Side-chain changes in a minibinder against Dps

The starting design is a helical minibinder of 63 residues, and its target is Dps, the DNA starvation/stationary phase protection protein, from Alphaproteobacteria. Nothing here is measured in a laboratory: both the structures and the effect of each change are computed.

Target sequence: MHQTRNTLSANIRAESVDLLNKHLASAIDLHGQLKQAHWNVRGPNFIALHGLFDKCAAEAETYSDLLAERARGLGGEAEGTVQRAAQFSGLLAYPLGVADGQEHVFAVSGALAAFGESAREAIDRAARLGDADTADLFTEISRNVDQQLWLVESHGAPQ

Starting design: DDDDRELRREVMELLFEMYRTGDEDEAREIFEEILELVGDDNPEIRRQVLQYYRVYLRLMRRR

The binder lays helices 1 and 3 against the target. Its L15, F16, M18, Y19, Y52, V55 and L59 gather around target F106, while its R8, M12, Q48 and Y52 meet L92 in a target loop. Binder R20, R47 and R58 form salt bridges with target E103, E121 and E153, respectively. Each step alters the working design, the best so far, and is compared with it.

1. R8→K and R9→T in helix 1, with R62→M in helix 3, are predicted to boost binding. K8 hydrogen-bonds to the backbone of target S89, where arginine bonded to G90 and L91, and position 9 still only grazes target A93. R62 hardly reached target P158, whereas methionine lies against E153, G156 and A157. That added packing may explain the gain, though no change is isolated here. All three enter the working design.

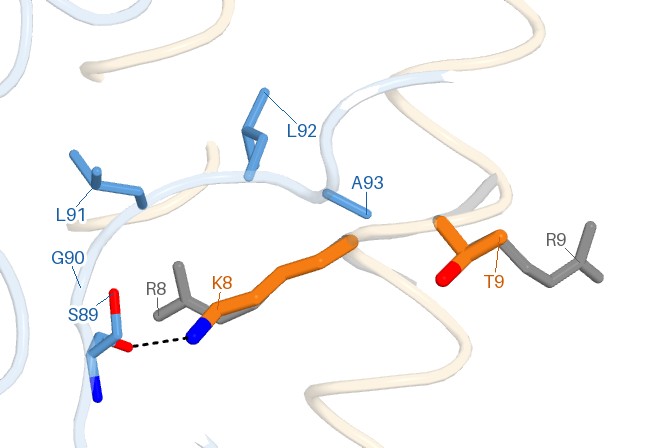
Binder R8→K and R9→T beside target S89 to A93, with old side chains gray, new ones orange and target residues blue. These views use one predicted model apiece and draw its polar contacts as dashes; the description keeps to bonds found in a majority of the models.

2. With L15→V and Y19→V in helix 1 and R58→K in helix 3, computed binding goes down sharply. Position 15 stays at the fringe of target F106. V19 touches F106 but loses tyrosine's contact with target E103 and its hydrogen bond to the Q102 backbone, and K58 gives up the salt bridge to target E153. The shorter side chains probably cannot span these gaps, and the set is dropped.

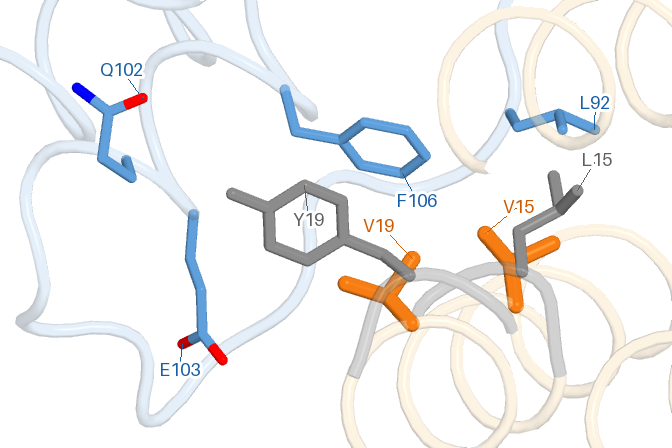
Binder Y19→V and L15→V with target L92, Q102, E103 and F106.

3. F16→M in helix 1 is expected to help. Methionine keeps the ring's contacts with target P95, E103 and F106 but lets go of V98 and A107. Nearby, binder Y19 settles against target Q102, and binder R20 against target E103. A flexible chain may leave its neighbours more room than a rigid ring does. M16 is carried forward.

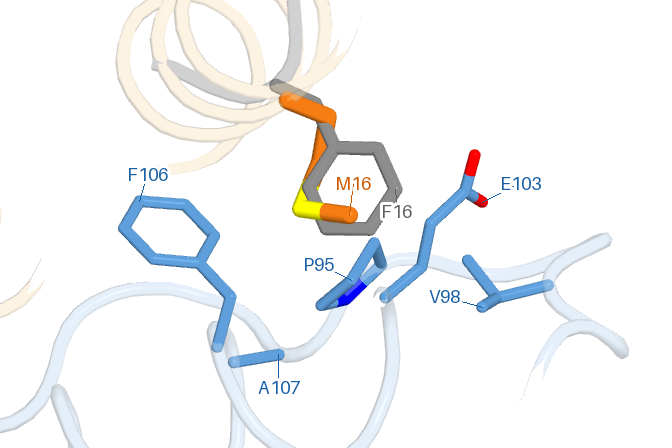
Binder F16→M with target P95, V98, E103, F106 and A107.

4. N42→Y, in a binder loop, is predicted to be neutral. Neither side chain makes lasting contact with the target, so the ring presumably has no surface to cover. The working design keeps N42.

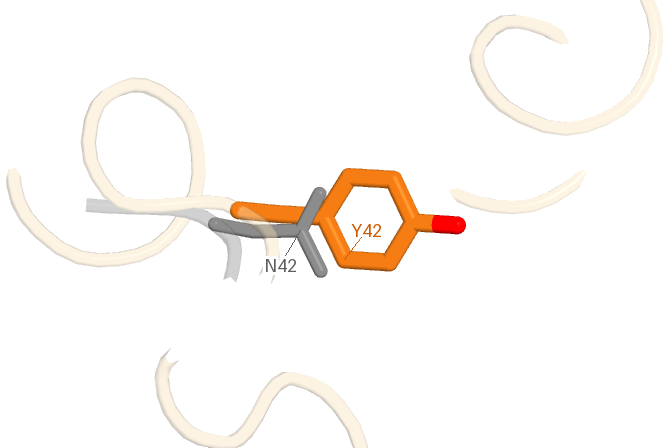
Binder N42→Y, with no target residue near enough to draw.

5. R47→H in helix 3 leaves computed binding about level. In the working design, arginine only brushes target E117 and E121, while histidine rests against E117 and hydrogen-bonds to it. The new bond may merely replace bonds to water. R47 stays.

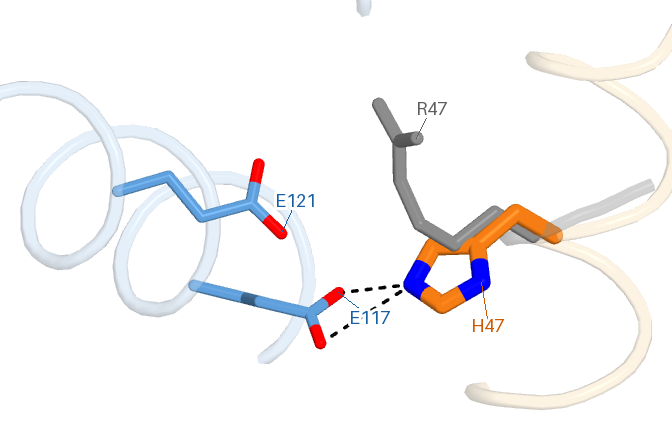
Binder R47→H with target E117 and E121.

6. Q51→N in helix 3 scores about the same as the working design. The shorter amide still touches target A113, but leaves E117 for contact with A114 and a hydrogen bond to the G110 backbone. Binder Q48 also loses part of its hold on the target. Gains and losses plausibly cancel, and Q51 is retained.

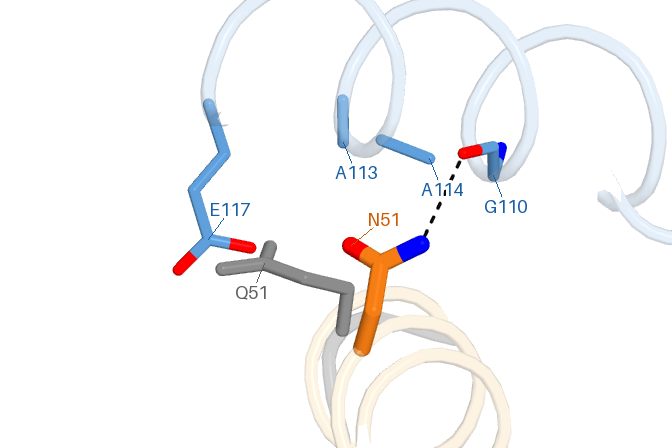
Binder Q51→N with target G110, A113, A114 and E117.

7. M16→Y and Y19→N in helix 1, with L59→W in helix 3, are predicted to be strongly deleterious. Y16 hydrogen-bonds to target E103 but leaves P95. N19 loses target Q102 and E103, and W59 exchanges target E153 for G156. Binder L15 and M18 also come away from target F106, which suggests a disturbed hydrophobic cluster. The loss cannot be assigned to one change, and none is kept.

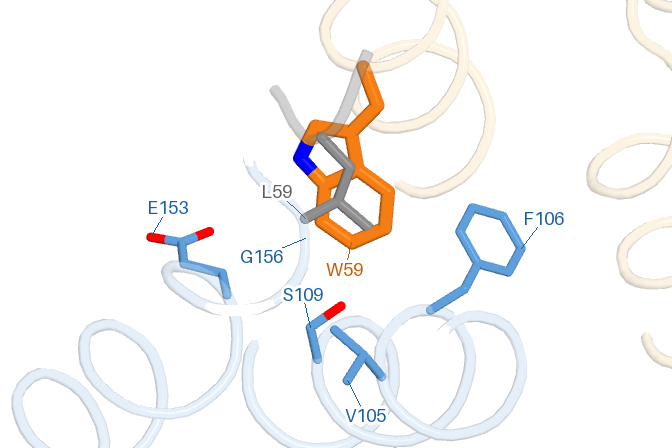
Binder L59→W with target V105, F106, S109, E153 and G156.

8. After Q48→A in helix 3, computed binding goes up. Alanine still touches target L92, but gives up glutamine's hydrogen bonds to the G90 and L92 backbone and its contacts with L91 and A114. In return, binder K8 bonds to the backbone of target L91, and binder E44 and Q51 reach target G90 and A114, respectively. A smaller residue may let the surrounding surfaces fit together better. A48 joins the working design.

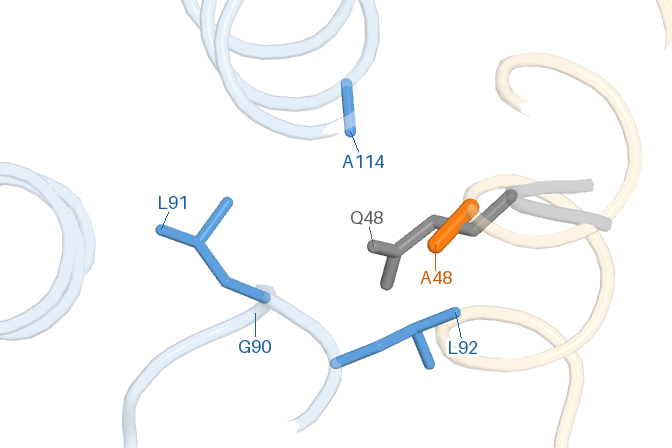
Binder Q48→A with target G90, L91, L92 and A114.

9. K8→Y in helix 1 is expected to make little difference. Tyrosine lies against target L91 and L92 as lysine does, but loses the hydrogen bonds to the S89 and L91 backbone. Its own backbone bonds to that of target A93, and binder R5 bonds to the target backbone at A86 and S89, perhaps compensating. K8 remains.

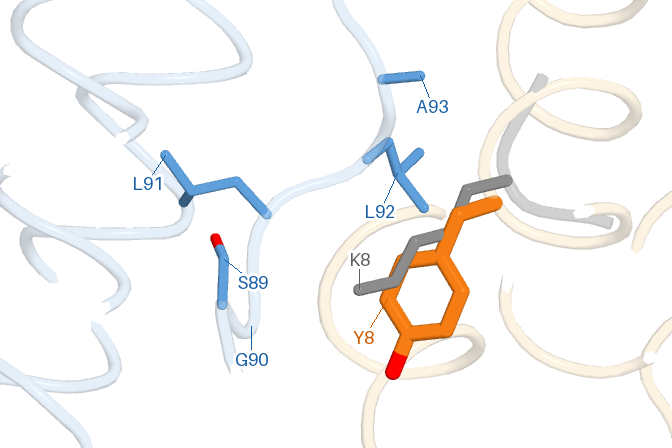
Binder K8→Y beside target S89 to A93.

10. D4→A and M12→Q in helix 1, with A48→N in helix 3, are predicted to be neutral together. Position 4 has no stable target contact either way. Q12 keeps target A93 and P95 but loses L92. N48 adds a hydrogen bond to the backbone of target G90, while binder Y52 loses its bond to target A107. These shifts may offset one another, and the set is not adopted.

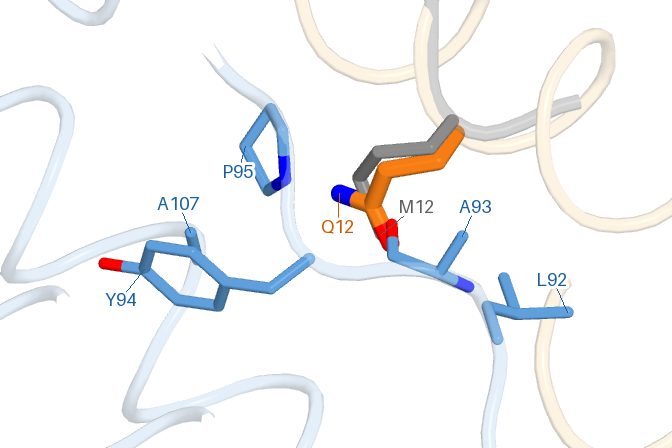
Binder M12→Q with target L92, A93, Y94, P95 and A107.

11. K8→R, restoring the starting residue, scores level with the working design. Arginine bonds to the target backbone at G90 and L91 instead of S89 and L91, and still touches L92. The loop's exposed carbonyls seem to accept either donor, hinting that the gain in step 1 comes from its other changes. Lysine is kept.

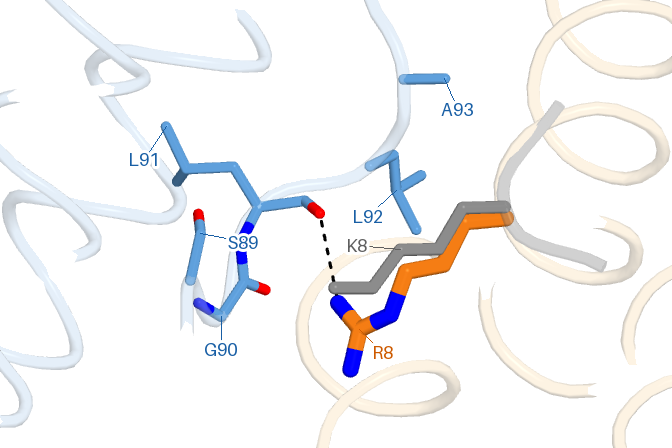
Binder K8→R beside target S89 to A93.

12. L59→W in helix 3, now on its own, is predicted to diminish binding. Like leucine, tryptophan meets target V105 and F106, but it touches G156 in place of E153. Binder M18 loses target F106, binder Y19 its hydrogen bond to target Q102, and binder R58 its packing against target E153. The bulky ring probably displaces these neighbours, and may account for part of the larger loss in step 7. L59 stays.

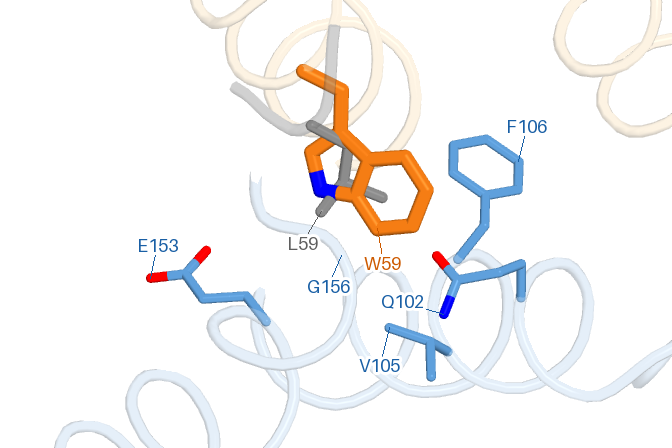
Binder L59→W with target Q102, V105, F106, E153 and G156.

13. With M16→L in helix 1, computed binding is essentially unchanged. Leucine covers target P95 and F106 but loses methionine's contact with E103. A nonaromatic, hydrophobic side chain appears to be enough here. The working design keeps M16.

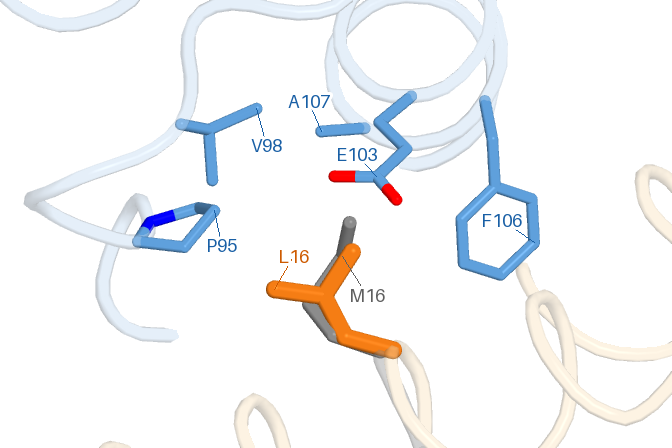
Binder M16→L with target P95, E103 and F106.

14. T9→F in helix 1, with L59→H and M62→S in helix 3, is expected to hurt. F9 makes fuller contact with target A93. H59 hydrogen-bonds to the backbone of target G156 but abandons V105, F106 and E153, and S62 retains only target A157. Binder M18 and R58 also lose packing against the target. Replacing hydrophobic residues in helix 3 with polar ones is a likely cause, though the changes are not separated. All are discarded.

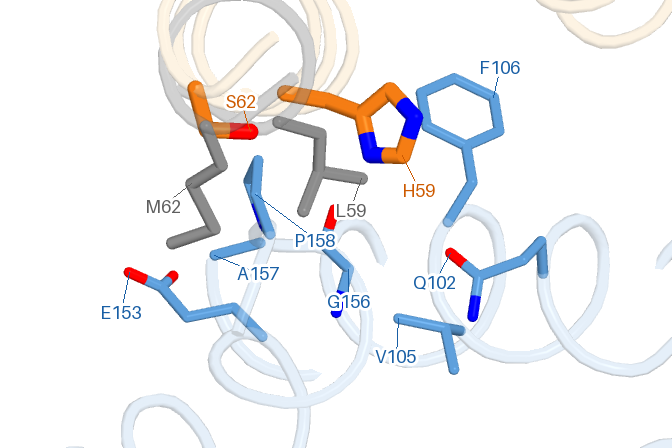
Binder M62→S and L59→H with target V105, F106, E153, G156 and A157.

15. Y52→F in helix 3 is predicted to be neutral. The ring still sits among target L92, F106, A107 and G110, but without the hydroxyl it makes no hydrogen bonds to the A107 and A111 backbone. Binder M12 gains contact with target A107. The ring seems to matter more than the hydroxyl, and Y52 is left in place.

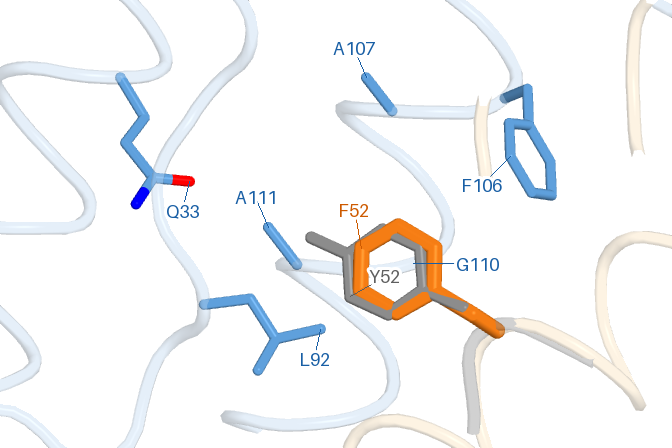
Binder Y52→F with target L92, F106, A107, G110 and A111.

16. A48→N alone, in helix 3, scores about even with the working design. As in step 10, asparagine keeps target L92 and bonds to the G90 backbone, while binder Y52 loses its bond to target A107. Asparagine is shorter than glutamine, so this fits the idea that space here is limited. A48 is retained.

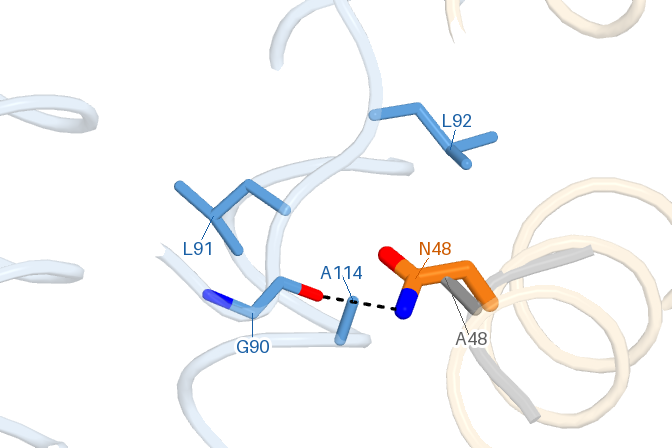
Binder A48→N with target G90, L91, L92 and A114.

The best design overall is the one reached in step 8, carrying R8→K, R9→T, F16→M, Q48→A and R62→M. It scores far above the start, and its interface is predicted with confidence.

Final design: DDDDRELKTEVMELLMEMYRTGDEDEAREIFEEILELVGDDNPEIRRAVLQYYRVYLRLMRMR

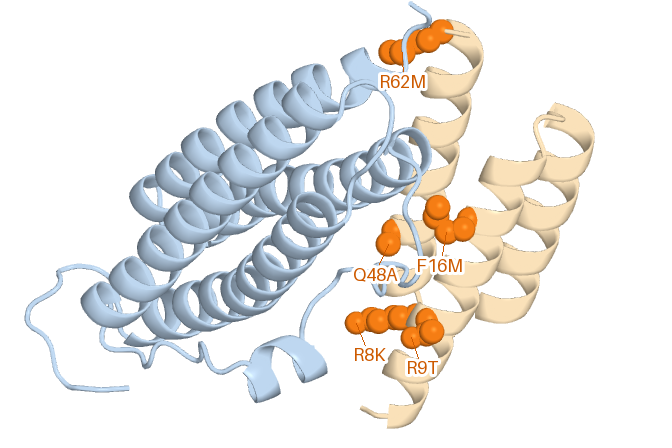
The whole final complex, with the target pale blue, the binder pale orange and side chains that differ from the start as orange spheres.

The predictions favor a binder that covers target F106 and L92 with well-fitted hydrophobic side chains. On the binder, that means methionine or leucine over phenylalanine at 16, and leucine over tryptophan at 59, with tyrosine or phenylalanine serving equally at 52. Facing the target loop, alanine or asparagine is preferred to glutamine at 48, while position 8 accepts lysine, arginine or tyrosine. Grouped changes suggest, less firmly, keeping binder Y19 to reach target Q102 and E103, binder R58 to pair with target E153, and binder M62 to lie along target G156 and A157.

The predictions argue against great bulk at binder position 59 and, more tentatively, against shortening 19 or putting polar residues at 59 and 62. They show no gain from an added hydrogen bond at 47 or a ring at the distant position 42, and they disfavor the designs that loosen the cluster around target F106.